# Fitting a nanobody to a charged patch on shikimate kinase

Charged side chains are comfortable in water, so a binder that covers them must offer something in return. This site on a Flavobacteriaceae shikimate kinase poses that problem twice, with a helix rich in lysine and arginine lying beside an acidic stretch and an oily phenylalanine.

Target sequence: MKIVLIGYMGSGKSSVGNKLAEVLKIPFKDMDAEIEKNEGISISKIFSEKGEIYFRKVENRVLKKILTQSEAFVLATGGGTPCYGDSMDFILEQDDVVTVYLKTPLEVLTMRLFSEKENRPLLTHLKTEEDLNDFIRKHLFERGFYYNQSEMIIDVGSEKIVKTVEKILLKLF

Starting nanobody: QVQLVESGGGLVQVGGSLRLSCVVSGSIFSISNVGWYRQAPGKRREMVADIDSEGYTYYAGSVKGRFTISRDNAKKTSYLQMNNVKPEDTGVYYCRLANVPSYWGQGTQVTVSS

Structure prediction before any mutation:
């Protein structure tokens, strides 16, 4: 069984995924780390040197390489991973994959990302928390088409990671 | 309107070979990813192989090293070369053309006999 975590940036996919993998005693994989390993350079360098179209092609290829492995694992995807090419369709067509959307309230996402926005090129031009909230609202609305196709939707608040992992485990078993 | 037609299925002996074809009617073939899936009686449909529009290939672990997916954009055709077939390869093989929603063929039966 492969567990694929889906959600917006700032939803806690890596934190929840790492803890979930620990409890299940299976490997944890992170899409950004796997892409960097495949390309030999950072995500930011891929975008700046090769562009977004190239990045999305590599992302799709790395995703397919990972999901065709025979082993069980937890995979944390990037916020855009399910939203491009045939990626979401491919994920949903794998009979050994369970998709889990970490649905995080807009207010929580805004707060987390406002403190991080200088480290995220997509967000650096947004000056106020209100501007960021409006951006996230629109962006999440567009991406919601893909996220909501997930087999399992977990509402995530400000609770501890362990509580979110427990919610996932209860629905898996 | 897009249609996919699989062919080349049939009876094959254990250890033998078979080549499946998927002919696609539609101009989107050259820009679309193509997949082969199979369904055994009483089982879910499972991925066998996938080939993207640039020729990168992906295989299920159960067929890696035995099956080869390819495409010919001029003929709008994908091929699945099945070598060293096993009884567990028995099933209906479907071609998928990636889209939203994906296009699927009607399937072709492959039966592996001892």
């Amino acid at each position: 069984m492969k567990i694929v975590l889906i959600g917006y940036m700032g939803s806690g996919k890596s934190s929840v995924g790492n803890k979930l993998a620990e409890v299940l005693k299976i490997p944890f994989k992170d899409m950004d780390a796997e892409i960097e390993k495949n390309e030999g350079i950072s995500i930011s360098k891929i975008f700046s040197e090769k562009g977004e179209i190239y990045f999305r092609k590599v992302e799709n290829r790395v995703l397919k390489k990972i999901l065709t492995q025979s082993e069980a694992f937890v995979l944390a995807t990037g916020g855009g991973t399910p939203c491009y090419g045939d990626s979401m369709d491919f994920i949903l067509e794998q009979d050994d994959v369970v998709t889990v959307y970490l649905k995080t309230p807009l207010e929580v996402l805004t707060m987390r990302l406002f403190s991080e926005k200088e480290n995220r090129p997509l967000l650096t031009h947004l000056k106020t928390e209100e501007d960021l909230n409006d951006f996230i609202r629109k962006h999440l609305f567009e991406r919601g088409f893909y996220y909501n196709q997930s087999e399992m939707i977990i509402d995530v608040g400000s609770e501890k990671i362990v509580k979110t992992v427990e919610k996932i485990l209860l629905k898996l078993f | 309107q897009v249609q996919l037609v699989e062919s080349g299925g049939g009876l094959v002996q254990v250890g033998g070979s078979l080549r499946l074809s998927c002919v696609v009617s539609g101009s989107i073939f050259s820009i679309s990813n193509v997949g082969w899936y199979r369904q055994a009686p009483g089982k879910r449909r499972e991925m066998v192989a996938d080939i993207d529009s640039e020729g990168y290939t992906y295989y299920a672990g159960s067929v890696k090293g035995r099956f080869t997916i390819s495409r010919d954009n001029a003929k709008k055709t994908s091929y699945l070369q099945m070598n060293n077939v096993k009884p567990e390869d028995t099933g209906v093989y479907y071609c998928r053309l990636a889209n939203v929603p994906s296009y699927w063929g009607q399937g072709t039966q492959v039966t592996v006999s001892s």

Residues are numbered sequentially along each chain, without an antibody numbering scheme. All structures and outcomes here are computed, and none is measured.

## 1. N33T and P101I

Problem: In the binder, Asn33 in CDR1 hydrogen-bonds to and rests against target Asp86, while Pro101 in CDR3 has no stable contact. What do threonine and isoleucine do here?

Solution: The variant is much less likely to bind, by the model, and has no reliable pose. Threonine may not reach Asp86, but either replacement could be responsible.

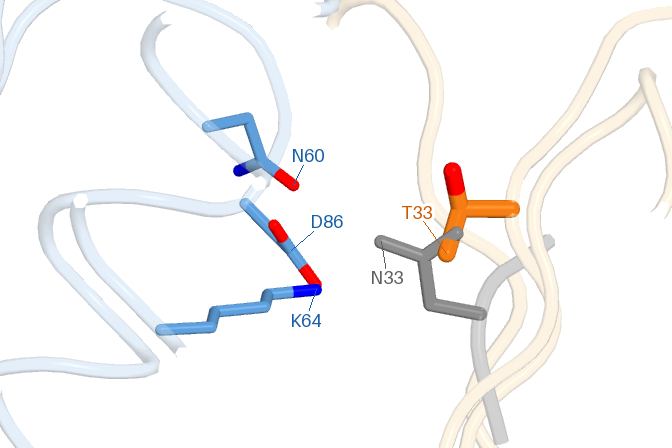
N33T near target Asn60, Lys64 and Asp86, with old side chains gray, new ones orange and target residues blue throughout the close-ups. Throughout, dashed lines are the polar contacts of just the one model drawn; the text goes by what most predictions agree on, which may be fewer bonds.

## 2. Y58S

Problem: The binder's Tyr58, in CDR2, lies against target Arg61, Lys64 and Lys65. How does serine compare?

Solution: Predicted binding becomes far less likely, with no convincing placement. Serine keeps a hydroxyl but lacks the ring that probably covers the carbon stems of these basic residues.

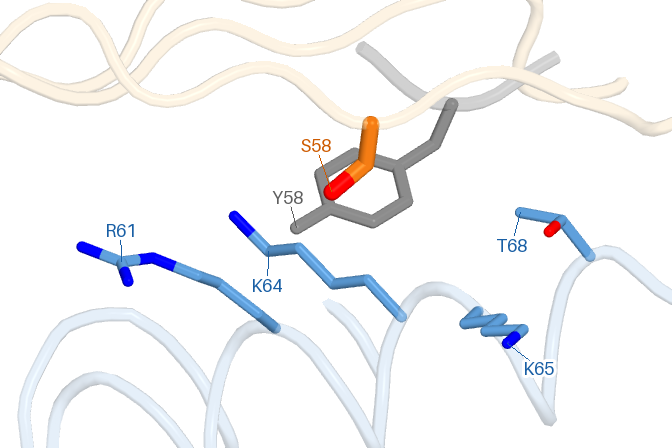
Y58S beside target Arg61, Lys64, Lys65 and Thr68.

## 3. Y56Q and R96K

Problem: Binder Tyr56 in CDR2 leans on target Arg61, and Arg96 in CDR3 forms a salt bridge with target Asp86. What follows from glutamine and lysine?

Solution: The model rates binding much less likely and cannot settle on a pose. Losing the ring or arginine's broad hydrogen-bonding tip could each explain it.

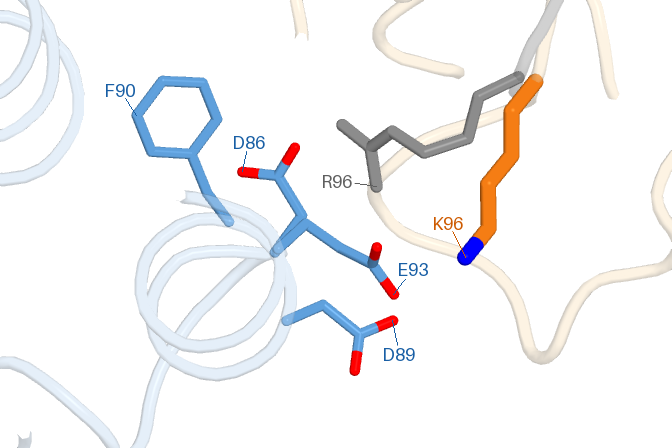
R96K overlaid on the earlier pose, with target Asp86, Asp89, Phe90 and Glu93.

## 4. N33F

Problem: What happens when phenylalanine replaces binder Asn33, the hydrogen-bond partner of target Asp86?

Solution: This design is far less likely to bind in the model, and its position is uncertain. Together with round 1, this suggests that Asp86 suits a compact amide.

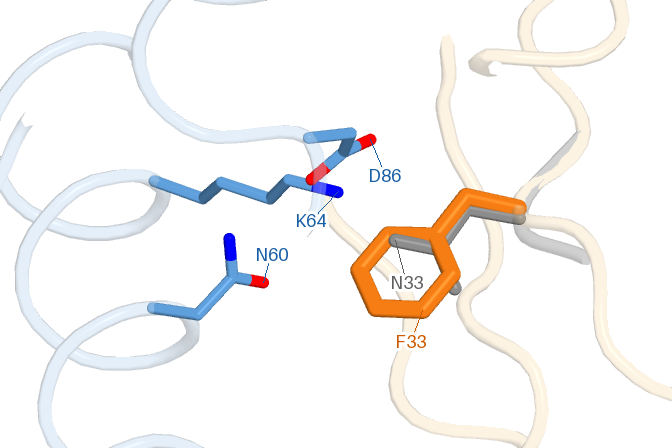
N33F overlaid on the earlier pose, with target Asn60, Lys64 and Asp86.

## 5. D52G

Problem: Binder Asp52 in CDR2 makes a salt bridge with target Arg61. What does glycine change?

Solution: The computed chance of binding drops sharply, and no dependable pose emerges. Glycine removes the charge and may also loosen the loop.

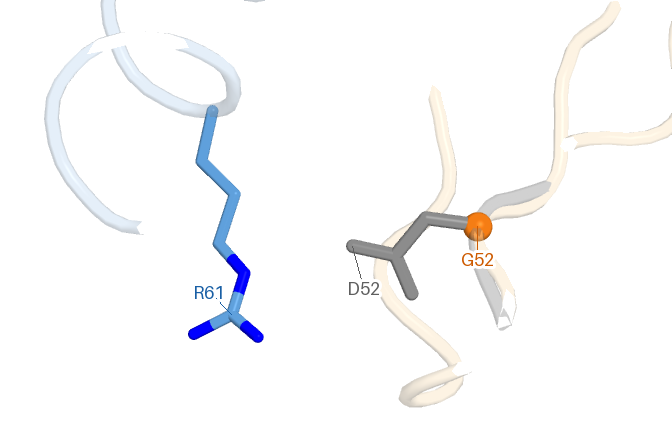
D52G overlaid on the earlier pose, with target Arg61.

## 6. Y59H

Problem: Binder Tyr59 in CDR2 only grazes target Thr68. How does histidine fare?

Solution: Binding is much less likely, by the model, with no trustworthy pose. So faint a contact does not explain the loss. The starting nanobody remains the working design.

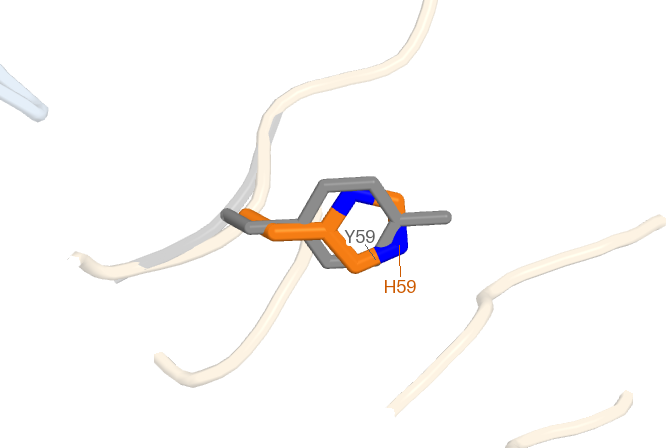
Y59H overlaid on the earlier pose, with no target residue close enough to draw.

## 7. V34M

Problem: Binder Val34 in CDR1 has no lasting target contact. What does the longer methionine do?

Solution: The variant is more likely to bind, by the model, and becomes the working design. Met34 makes no stable contact either, so any benefit may come from packing within the nanobody.

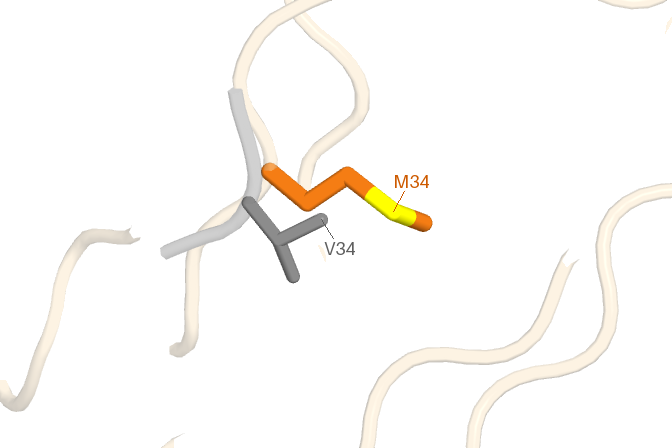
V34M, with no target residue close enough to draw.

## 8. E54D and V100M

Problem: Binder Glu54 in CDR2 forms salt bridges with target Lys57 and Arg61, while Val100 in CDR3 rests on target Phe145. What about a shorter acid and a longer hydrophobic side chain?

Solution: The model finds binding more likely, and both replacements carry forward. Asp54 keeps both bridges, and Met100 reaches Tyr146 as well as Phe145. The wider contact may help, but neither replacement is tested alone.

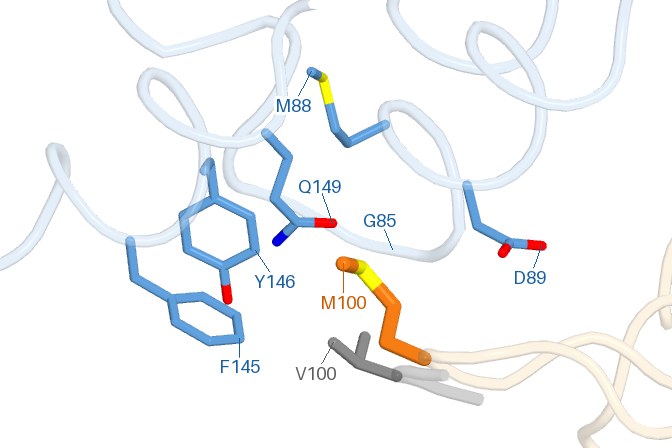
V100M among target Gly85, Met88, Asp89, Phe145, Tyr146 and Gln149.

## 9. D50Q

Problem: Binder Asp50 in CDR2 touches target Phe90 and forms a salt bridge with target Lys64, but sits near the like-charged Asp86. How does neutral glutamine balance these?

Solution: Binding becomes far less likely in the prediction. Gln50 still touches Phe90 and hydrogen-bonds to target Lys64, and the binder's own Lys64 gains a hydrogen bond to the target's Thr68 backbone.

However, binder Arg96 loses its bridge to Asp86, Asn33 its packing there, and Tyr37 its hydrogen bond to target Gln94. The acid seems to organize a network worth more than the repulsion costs.

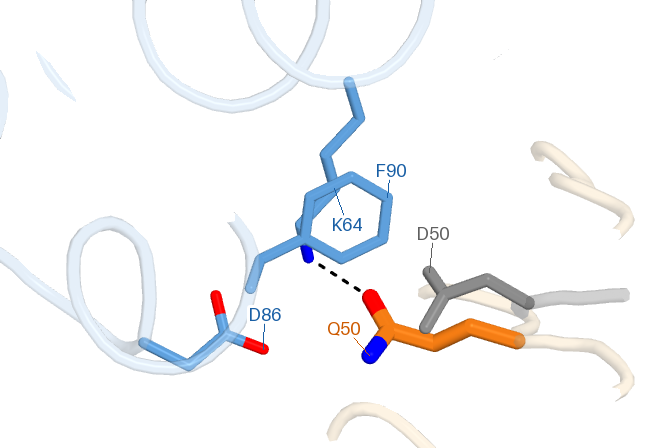
D50Q with target Lys64, Asp86 and Phe90.

## 10. P101Y

Problem: In the working design, Pro101 in CDR3 just brushes target Asp89. What does tyrosine bring?

Solution: The model judges this variant more likely to bind, so Tyr101 stays. It touches Asp89 and Phe145 only lightly, but binder Asn99 gains a backbone-to-backbone hydrogen bond with target Asp86, and binder Arg44 bonds to the target's Asp95 backbone. Removing proline's constraint may let the loop settle differently.

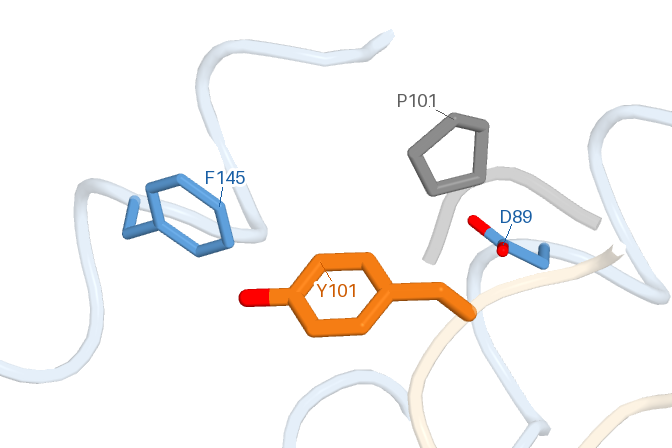
P101Y near target Asp89 and Phe145.

## 11. D54Q

Problem: Binder Asp54 pairs with target Lys57 and Arg61. What happens with uncharged glutamine?

Solution: The variant is about as likely to bind, by the model, and Asp54 is kept. The pose differs, and Gln54 has no stable contact. Because the binder moves, this is not a clean test of the lost bridges.

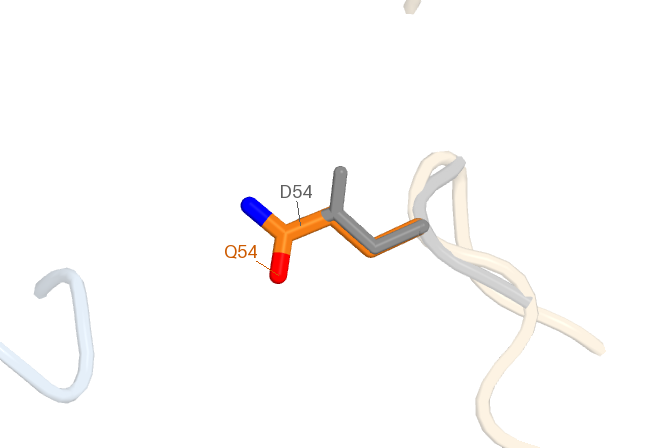
D54Q with the old binder overlaid on the new pose and no target residue close enough to draw.

## 12. A98R and M100Q

Problem: In CDR3, binder Ala98 sits against target Asp86, and Met100 now only skims target Gly85, Asp89 and Tyr146. What do arginine and glutamine do?

Solution: The pair leaves the design much less likely to bind in the model. Arg98 bridges to Asp86 but approaches the positive target Lys64, while Gln100 holds no contact.

The pose shifts, and binder Tyr37, Arg44 and Met47 lose interactions with target Gln94, Asp95 and Thr68, respectively. Crowding, repulsion or the loss of methionine could contribute.

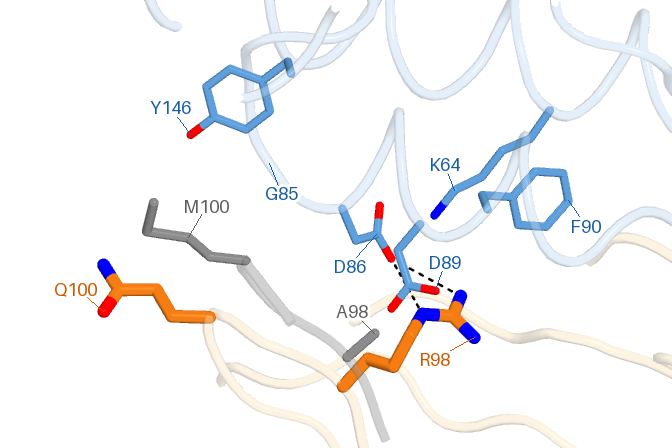
A98R and M100Q with target Lys64, Gly85, Asp86, Asp89, Phe90 and Tyr146.

## 13. R96S

Problem: Binder Arg96 now bridges to both Asp86 and Glu93 of the target, though it lies near target Lys64. How does serine compare?

Solution: Binding is predicted to be far less likely, and no clear pose remains. Serine has neither the charge nor the reach to span two acids. Round 3 hints that charge alone may not suffice, although Tyr56 also changes there.

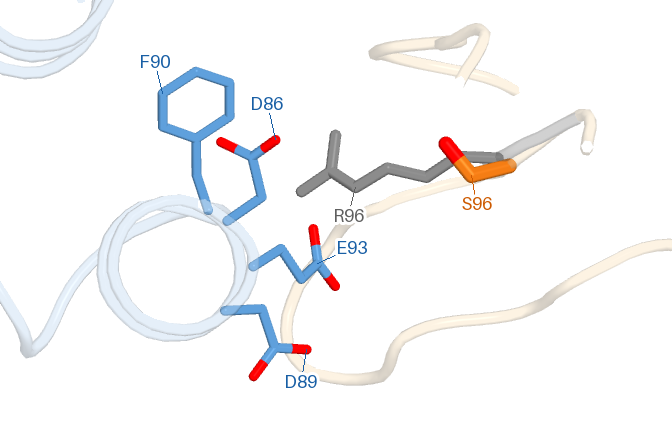
R96S overlaid on the earlier pose, with target Asp86, Asp89, Phe90 and Glu93.

## 14. D54W

Problem: What does tryptophan do in place of binder Asp54, the partner of target Lys57 and Arg61?

Solution: By the model, this variant is much less likely to bind. The pose shifts, Trp54 lies against target Lys103 and Pro105, and the three framework interactions lost in round 12 disappear again. Since neutral glutamine is tolerated, bulk or hydrophobicity is a likelier cause than lost charge alone.

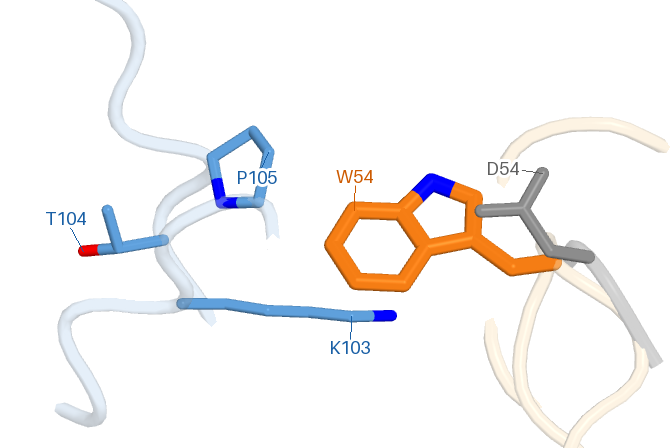
D54W with the old binder overlaid on the new pose, near target Lys103, Thr104 and Pro105.

## 15. I31T

Problem: Binder Ile31 in CDR1 makes no consistent target contact. What does the smaller, polar threonine change?

Solution: Binding is more likely, by the model, and Thr31 joins the working design. It has no stable contact itself, but binder Tyr37 gains a hydrogen bond to target Glu93. The contacts do not reveal how the two are linked.

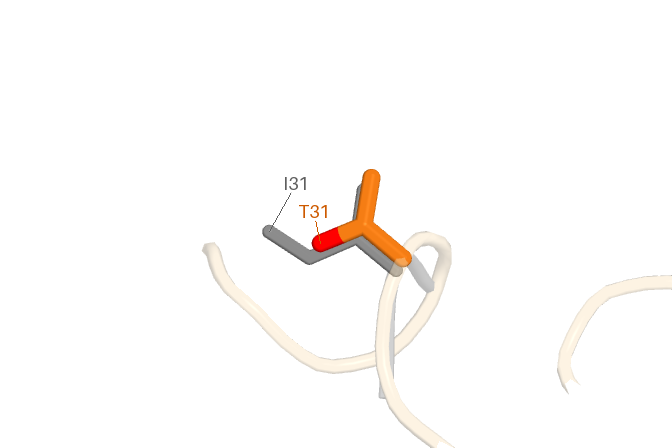
I31T, with no target residue close enough to draw.

## What this target wants

The best design carries I31T, V34M, E54D, V100M and P101Y. The model places it with confidence and finds it far more likely to bind than the starting nanobody.

Final sequence: QVQLVESGGGLVQVGGSLRLSCVVSGSIFSTSNMGWYRQAPGKRREMVADIDSDGYTYYAGSVKGRFTISRDNAKKTSYLQMNNVKPEDTGVYYCRLANMYSYWGQGTQVTVSS

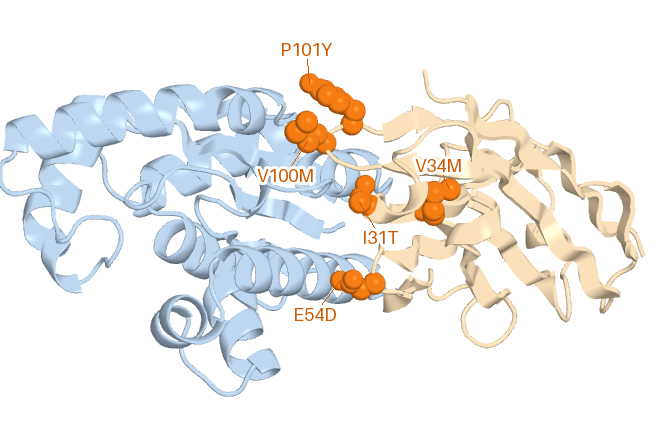
The final complex, with the target pale blue, the binder pale orange and the changed side chains as orange spheres.

Against the target's basic helix, the predictions favor acids at binder positions 50 and 52 and an aromatic ring at 58, with Tyr56 alongside. Position 54 accepts aspartate, glutamate or, in another pose, glutamine.

Against the acidic stretch, they favor the binder's Asn33 amide and long, positive Arg96, with small Ala98 beside them. Binder Ser102 and framework residues Tyr37, Arg44, Met47 and Trp104 complete this side, though none is varied.

The predicted gains come from the edges and from residues outside the interface, although Y59H shows that a light contact is no guarantee of tolerance. The predictions argue against trimming or neutralizing the central side chains, placing large aromatics at 33 or 54, and pairing arginine at 98 with glutamine at 100.